Changing a nanobody's interface with dienelactone hydrolase

The target was a putative bacterial carboxymethylenebutenolidase, or dienelactone hydrolase (DLH): MGIVTTVNLSGFADVLDISPGLSAYLARPTAVGPTPPPGDGPSARGLPRPGVIVLHEAWGLDETIRAIADRLAGLGYLALAPDLFSAGGARRCLVATVRAMSSGRGRAFDDIEAARRWLTALPACNGRVGVIGFCLGGGLALLSAGRGFEVAAVNYGPLPRELDASLRAACPVVASYGGRDRTLRGAAGRLSAALGRAGVPHDVKEYPTAGHAFLSARPDGTPSGPRVLHPVLRAAGIGPEPLAAADAWVRIERFLTEHLGA

The starting binder was a nanobody (VHH) of 120 residues: QLQLVESGGGLVQPGGSLRLSCEASGFTVSDYVMGWYRQAPGKQRELVAYIYNNGRIFYADSVKGRFTISRDNAKNTVYLQMNSLRPEDTAIYYCAKLDFPGLLPDAYYWGKGTPVTVSS

Modelled complex:
Amino acid sequence: MGIVTTVNLSGFADVLDISPGLSAYLARPTAVGPTPPPGDGPSARGLPRPGVIVLHEAWGLDETIRAIADRLAGLGYLALAPDLFSAGGARRCLVATVRAMSSGRGRAFDDIEAARRWLTALPACNGRVGVIGFCLGGGLALLSAGRGFEVAAVNYGPLPRELDASLRAACPVVASYGGRDRTLRGAAGRLSAALGRAGVPHDVKEYPTAGHAFLSARPDGTPSGPRVLHPVLRAAGIGPEPLAAADAWVRIERFLTEHLGA
Amino acid sequence: QLQLVESGGGLVQPGGSLRLSCEASGFTVSDYVMGWYRQAPGKQRELVAYIYNNGRIFYADSVKGRFTISRDNAKNTVYLQMNSLRPEDTAIYYCAKLDFPGLLPDAYYWGKGTPVTVSS
Repeated sequence: MGIVTTVNLSGFADVLDISPGLSAYLARPTAVGPTPPPGDGPSARGLPRPGVIVLHEAWGLDETIRAIADRLAGLGYLALAPDLFSAGGARRCLVATVRAMSSGRGRAFDDIEAARRWLTALPACNGRVGVIGFCLGGGLALLSAGRGFEVAAVNYGPLPRELDASLRAACPVVASYGGRDRTLRGAAGRLSAALGRAGVPHDVKEYPTAGHAFLSARPDGTPSGPRVLHPVLRAAGIGPEPLAAADAWVRIERFLTEHLGA
Repeated sequence: QLQLVESGGGLVQPGGSLRLSCEASGFTVSDYVMGWYRQAPGKQRELVAYIYNNGRIFYADSVKGRFTISRDNAKNTVYLQMNSLRPEDTAIYYCAKLDFPGLLPDAYYWGKGTPVTVSS
């Protein structure tokens, strides 16, 4: 069994306040050891790392999102998942966030910028930060692509009404969509075409057998959200699809390495 | 084997300038985070500036705008240009090789230091 990279609540700042009224989950790579080997080689304890902001789904900062942040930390990134529902109750914050996504303005984007600034200010961060988002967070990641990030990974994210305008000066984009996702029919094609028009480096893929949220698995492989809803989500074709998820992660990891490092 | 040799310290009047040099041997400075710390008599050693392997730079608030860190990769040397010096800048200045075992820097290899005195 290899070393399990787990952020210990008592040993690492698992959940912390990164600005007034904003909590976040931080996952970081395991330290290599207490002391580098004697000699002239590179430090075994580590160099500063790039960061990734992780934007959660409508369920908030849950087990699935923490596991995704932990995965990115295992790849060598400083992964920070802001709780976009910090300002109030989940329902009120969800409505405000959907409204912000429509307008391209609002508390959600202020929180994303605060998270980006907080992460870039860490001495352990090398100053390069990407953004990845899922569902609701996928739409926010896409809208954030032109807002100081080195790379954006968009997963089943809704497209903005003014797509071409939103992509001006966008960073490189990797995007993943399910072909059976009725809520996002044609989104992959429209996004790919718009990114092409904008001259943005990109990798957009639609998975014919996958529905919505096909990357969004709990650690045990089950769908995100309340377990009581799993039969309904399954009937609607929403939830993890392992083969599509595995391929999408290979594409995401390669794209992050190319445009962000780590 | 590994060595960090600081030079360029000395006595200077307030408002004056000094340029510290840190010549490294046994490793390539551009592969690592290099920094300057200082320690006044009876005080804790404190951060002055870092230059990251990718070129990113950090300054302590107390020196921002007055000090400039740089490096010359061909000479394997890190510099600290100190302008508008004040009596509170009086300290022994240490070059350091750093890593990041957690969220904060850890200076795990030091030079012997070069004294700087700012005095009328």

Residues are numbered sequentially along each chain, not by an antibody scheme. All structures and binding outcomes here were predicted by computer, and none was measured.

The site lay mainly on two stretches of the target, Pro42 to Pro48 and Thr120 to Gly127, which offered proline rings for packing and exposed backbone for hydrogen bonds. The binder's CDR1 met the first stretch, while CDR2 and CDR3 reached both. In CDR3, Phe100 bridged them, lying against target Pro48, Pro123 and Ala124 and pairing its backbone with that of Gly46. Each round changed the baseline, meaning the best design so far, which at first was the starting sequence.

Round 1 made P105A and Y108W in CDR3, and the prediction was that they greatly weakened binding. Binder Pro105 had rested on target Pro123, while Tyr108 only grazed target Arg45. The variant could not be placed reliably on the target, so its contacts were unknown. Losing a rigid proline may have loosened the loop, or the larger tryptophan may have fitted poorly.

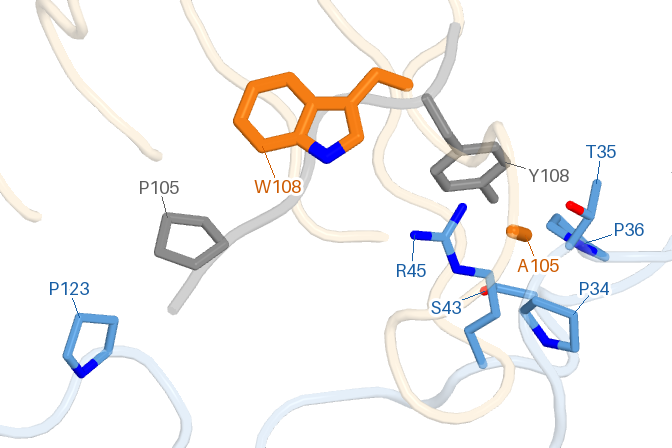
P105A and Y108W on the earlier pose near target Pro36, Arg45 and Pro123, with old side chains gray, new ones orange and target residues blue. Each close-up shows one of several predicted models, with close polar atoms joined by dashes; only those that persist from model to model count as bonds in the text.

With D106G and Y108W in round 2, the modelled association seemed to deteriorate sharply. Binder Asp106 had formed a salt bridge with target Arg45, and the variant had no dependable pose. Glycine removes that charge and adds flexibility, but Y108W was common to both rounds so far and could also have been responsible.

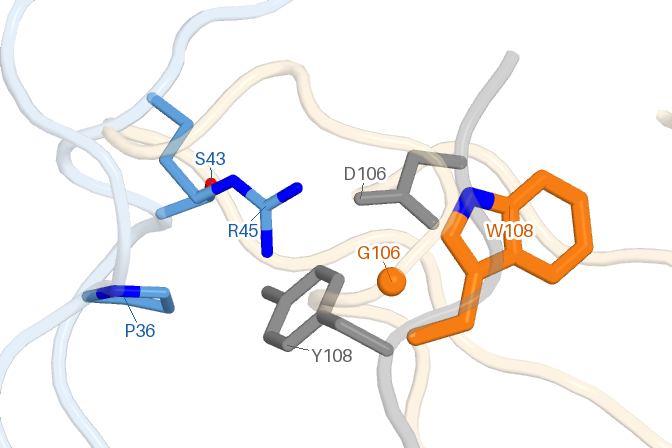
D106G and Y108W on the earlier pose, with target Pro36, Ser43 and Arg45.

Once Y52F and N54G were made in CDR2 in round 3, the binder was expected to grip far more loosely than the baseline. Its Tyr52 had packed against target Pro48 and Asn126 and hydrogen-bonded to the backbone of Pro123, while its Asn54 bonded to the backbone of target Asn126. No convincing complex emerged. Phenylalanine lacks the hydroxyl and glycine the amide, which suggested that at least one of these polar groups mattered.

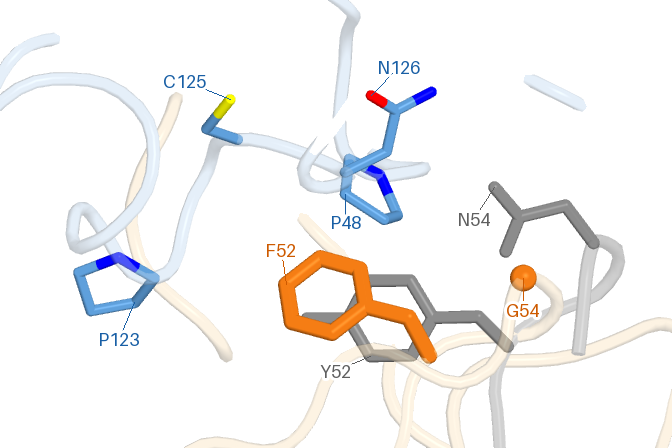
Y52F and N54G with target Pro48, Pro123, Cys125 and Asn126.

In round 4, the predicted effect of Y32R on binding was detrimental. Tyr32, in the binder's CDR1, had lain against target Pro42 and Ser43, and the variant's placement was uncertain. A flexible, charged arginine was probably a poorer partner for the proline ring.

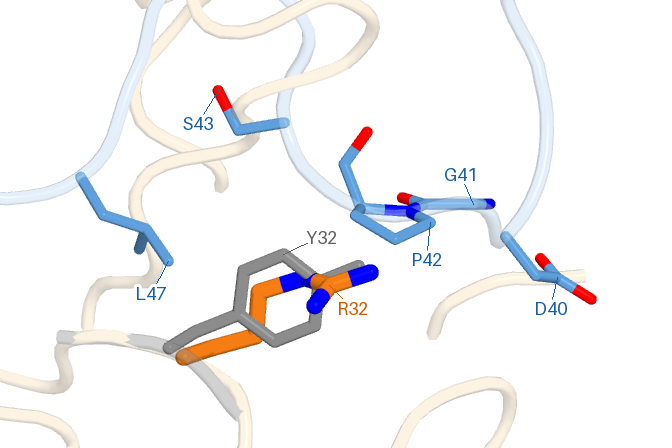
Y32R on the earlier pose, with target Asp40, Pro42, Ser43 and Leu47.

The D99T and G102F variant of round 5 was predicted to show much weaker binding than the baseline. In CDR3, Asp99 had packed against target Arg45 and formed a salt bridge with it, while Gly102 just brushed target Arg28 and Ala124. Without a trustworthy new pose, the lost charge and the bulky ring in place of glycine were both plausible causes.

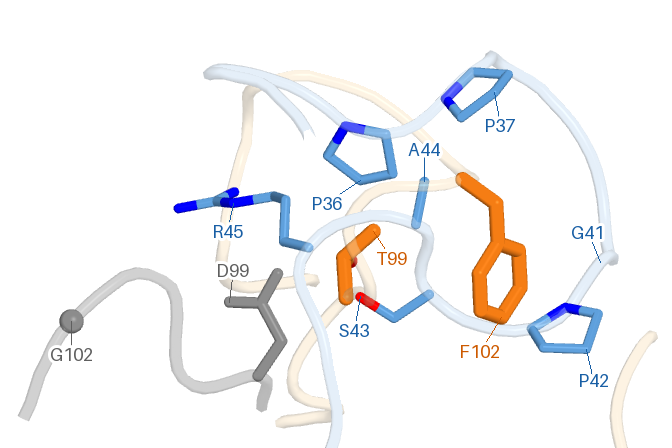
D99T and G102F on the earlier pose, with target Pro36, Pro42, Ser43 and Arg45.

Round 6 combined Y32A and L103D, and the computed verdict was that they weakened binding severely. Binder Leu103, in CDR3, had leaned on target Arg28 and shared a backbone hydrogen bond with Ala124. Aspartate might look like a partner for that arginine, but no reliable complex was found. Both changes removed packing surface, which may have been the cost. The starting design remained the baseline.

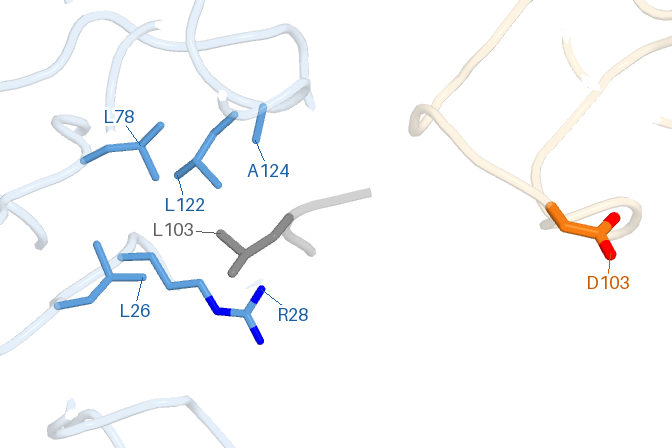
L103D on the earlier pose, with target Leu26, Arg28, Leu78, Leu122 and Ala124.

With Y32L and D99Y in round 7, the modelled association seemed to improve. Binder Leu32 kept the contact with target Pro42, though not Ser43. Tyr99 gave up the salt bridge to target Arg45, instead packing against Pro36 and hydrogen-bonding to the backbone of Pro34. Binder Leu103 also gained target Leu122. Leucine and tyrosine both suit proline surfaces, which may have outweighed the lost charge pair, although neither change was tested alone. Both entered the baseline.

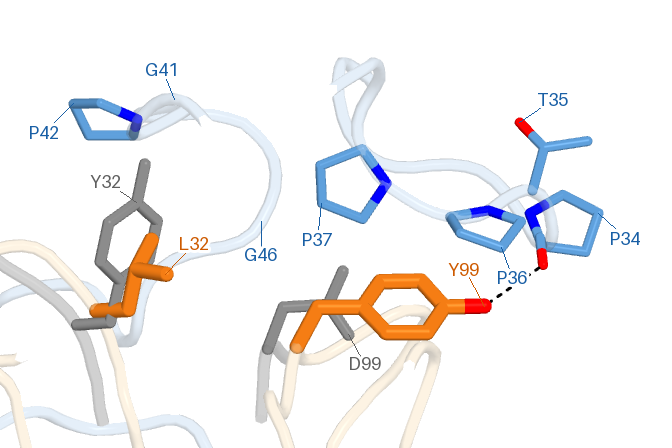
Y32L and D99Y with target Pro34, Pro36, Pro37 and Pro42.

Once R56Y was made in round 8, the predicted grip was far looser than the baseline's. Arg56, in CDR2, had hydrogen-bonded to the backbone of target Thr120 and Cys125 and packed against Asn126 and Gly127. The variant had no well-defined pose. Arginine can donate hydrogen bonds to several carbonyls at once, and this baseline apparently depended on that.

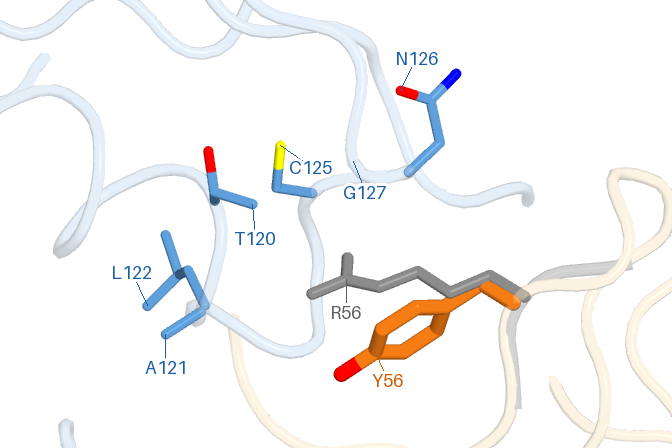
R56Y on the earlier pose, with target Thr120, Cys125, Asn126 and Gly127.

In round 9, the computed effect of R56Y together with L104F was strongly detrimental. Binder Leu104, in CDR3, had rested on target Pro123, and the new contacts could not be established. Since R56Y alone had done similar harm, the round said little about Phe104.

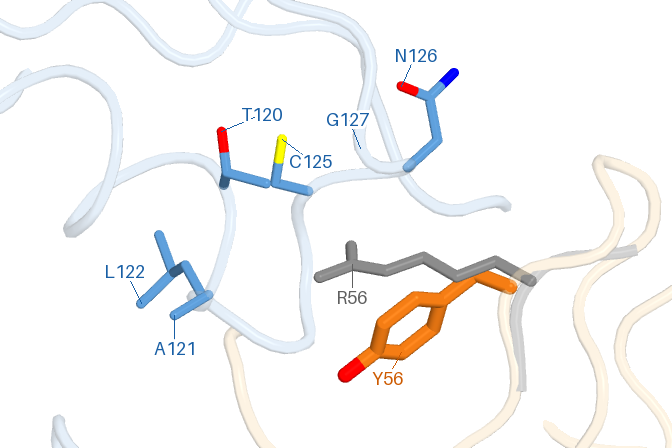
R56Y on the earlier pose, with target Thr120, Leu122, Cys125 and Asn126.

The F58R and L104F variant of round 10 was expected to show stronger binding than the baseline. In CDR2, Phe58 had only skimmed target Ala121 and Pro123, whereas Arg58 hydrogen-bonded to the backbone of Ala121 and packed against Pro123. Binder Phe104 kept the leucine's contact with Pro123, and Leu103 gained packing on target Ala124. A long hydrogen-bond donor seemed well suited to this exposed backbone, but the credit belonged to the pair, and both were carried forward.

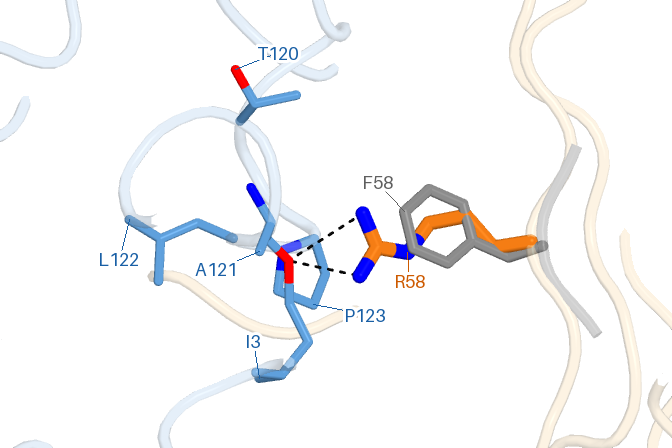
F58R with target Ile3, Thr120, Ala121 and Pro123.

Round 11 joined F27R in CDR1 to the reversal R58F, and the prediction was that they weakened binding. Binder residue 27 stayed at the fringe near target Asp40, while Phe58 made no lasting contact. A new hydrogen bond from binder Tyr108 to the backbone of target Pro37 did not compensate. This supported a role for Arg58, though F27R may have had its own cost.

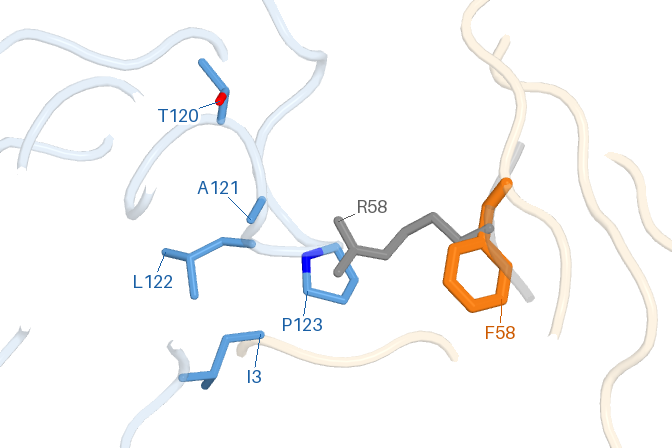
R58F with target Ile3, Ala121, Leu122 and Pro123.

With R56Y in round 12, now alongside Arg58, the modelled association seemed to deteriorate greatly. Tyr56 hardly reached target Thr120, losing the arginine's bonds to Thr120 and Cys125 and its packing on Gly127. Binder Arg58 picked up bonds to the backbone of target Thr120 and Leu122 and packed against Ala121, but that apparently could not offset a nearly disengaged position 56.

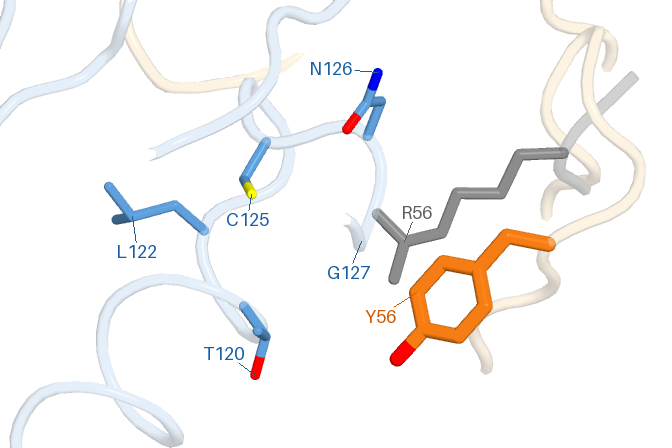
R56Y with target Thr120, Leu122, Cys125 and Gly127.

Once F104L and Y108L were made in round 13, the binder was predicted to grip about as tightly as the baseline. Leu104 still met target Pro123, and Leu108 kept the tyrosine's contact with target Pro36 while adding Pro34. Packing was lost between binder Leu2 and target Gly39, and between binder Arg58 and target Pro123. Gains and losses may have cancelled, and the baseline kept Phe104 and Tyr108.

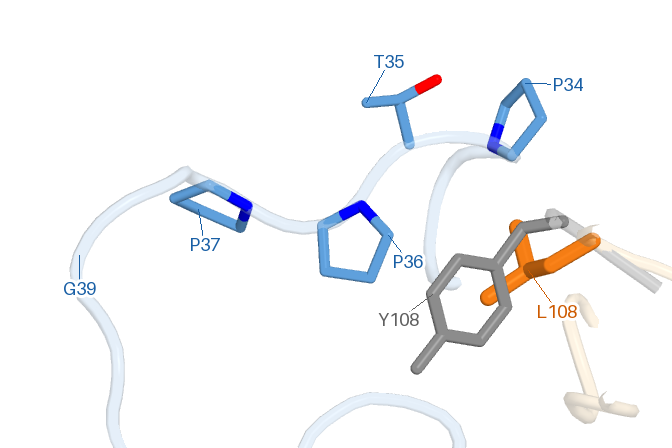
Y108L with target Pro34, Pro36, Pro37 and Gly39.

In round 14, the predicted effect of D106E was favorable. Binder Asp106 no longer had its initial salt bridge, and neither it nor the longer glutamate touched the target steadily. Nearby, binder Phe104 gained packing on target Val4 and Thr5. The contacts at position 106 did not explain the result, though a small shift of CDR3 might have. Glu106 joined the baseline.

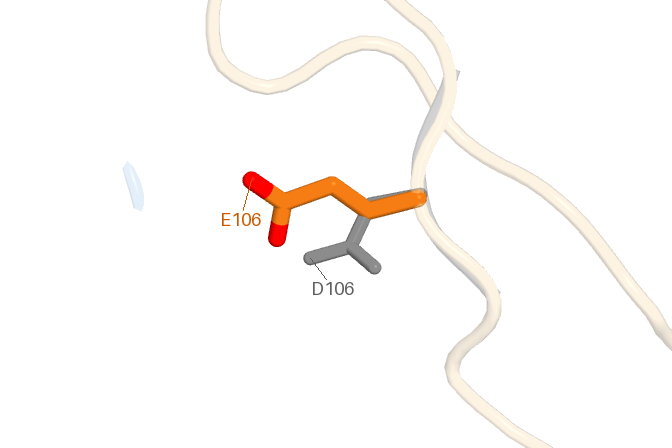
D106E, with no target residue close enough to be drawn.

The D31I and R56Y variant of round 15 was predicted to bind more strongly than the baseline. Ile31 in CDR1, like the aspartate before it, only grazed target Leu47. Tyr56 lost the arginine's hydrogen bonds but this time lay against target Asn126 and Gly127. Binder Asn54 added packing on Asn126, and Arg58 bonded to the backbone of target Thr120 and Leu122. Meanwhile, binder Leu2 and Lys97 lost their contacts with target Gly39, and Phe104 lost target Val4.

The extra Arg58 bonds had also appeared in round 12, so they could not alone explain the different result. The better-seated tyrosine may have mattered, but the contacts did not show whether Ile31, Glu106 or both made it possible. D31I and R56Y were both kept.

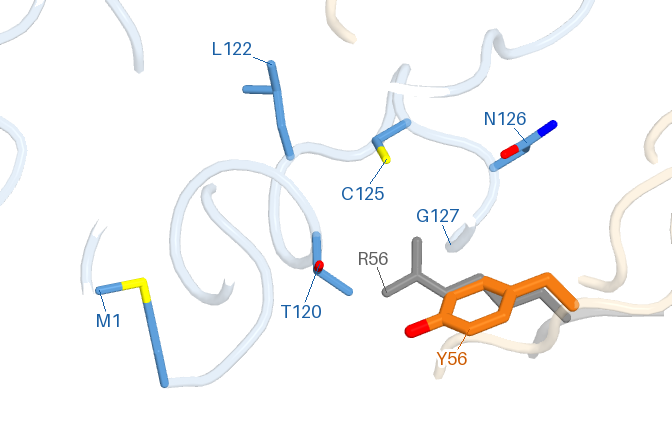
R56Y with target Met1, Thr120, Asn126 and Gly127.

Round 16 made F104S, and the prediction was that it greatly weakened binding. Binder Phe104 had covered target Thr5, Thr6, Val7 and Pro123, and the serine variant could not be positioned with confidence. Since leucine had been tolerated in earlier designs, the position probably needed hydrophobic bulk more than an aromatic ring as such. Phe104 stayed.

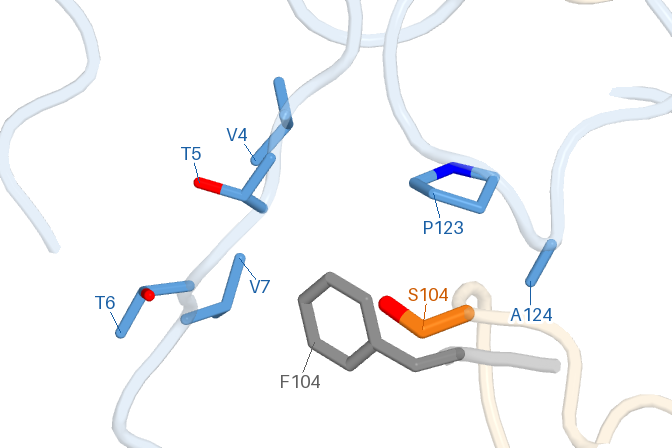
F104S on the earlier pose, with target Thr5, Thr6, Val7 and Pro123.

The best design overall came from round 15 and carried D31I, Y32L, R56Y, F58R, D99Y, L104F and D106E. Its interface was modelled with confidence, and it was predicted to bind far better than the start.

Its sequence was: QLQLVESGGGLVQPGGSLRLSCEASGFTVSILVMGWYRQAPGKQRELVAYIYNNGYIRYADSVKGRFTISRDNAKNTVYLQMNSLRPEDTAIYYCAKLYFPGLFPEAYYWGKGTPVTVSS

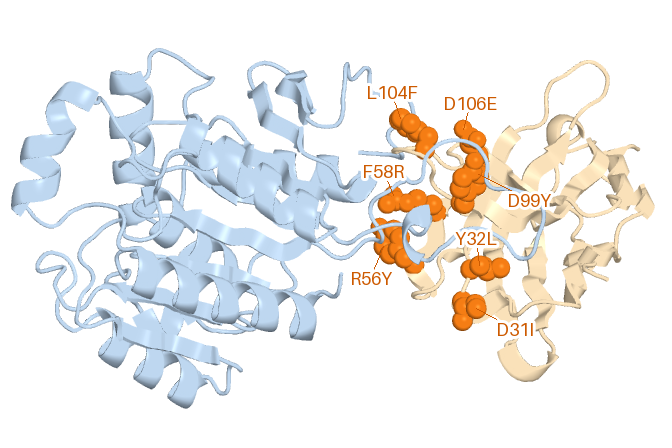
The whole final complex, with the target pale blue, the binder pale orange and side chains that differ from the start as orange spheres.

The predictions favored a binder that offered hydrogen bonds to the target's backbone from Thr120 to Asn126 and covered the nearby prolines. CDR2 supplied most of those bonds: Tyr52 to target Pro123, Asn54 to Asn126, and Arg58 to Thr120, Ala121, Leu122 and Cys125. Binder position 56 seemed to need a side chain engaged with the same stretch. Arginine was preferred in earlier baselines, and tyrosine only in the design that also held Ile31, Arg58 and Glu106, so a rejected change can deserve another try after its surroundings change.

In CDR3, the predictions favored aromatic and hydrophobic side chains: Tyr99 on target Pro36, Phe100 on target Pro48 and Pro123, Leu103 among target Val7, Arg28, Leu122 and Ala124, a bulky residue at 104, and Pro105 against target Pro123. They also preferred glutamate to aspartate at binder position 106, without a direct contact, and the initial salt bridges to target Arg45 appeared dispensable. They disfavored arginine at binder position 32 and serine at 104. With less certainty, because the changes came in pairs, they also argued against stripping the polar groups from 52 and 54, charging 103, or enlarging 102 to phenylalanine and 108 to tryptophan.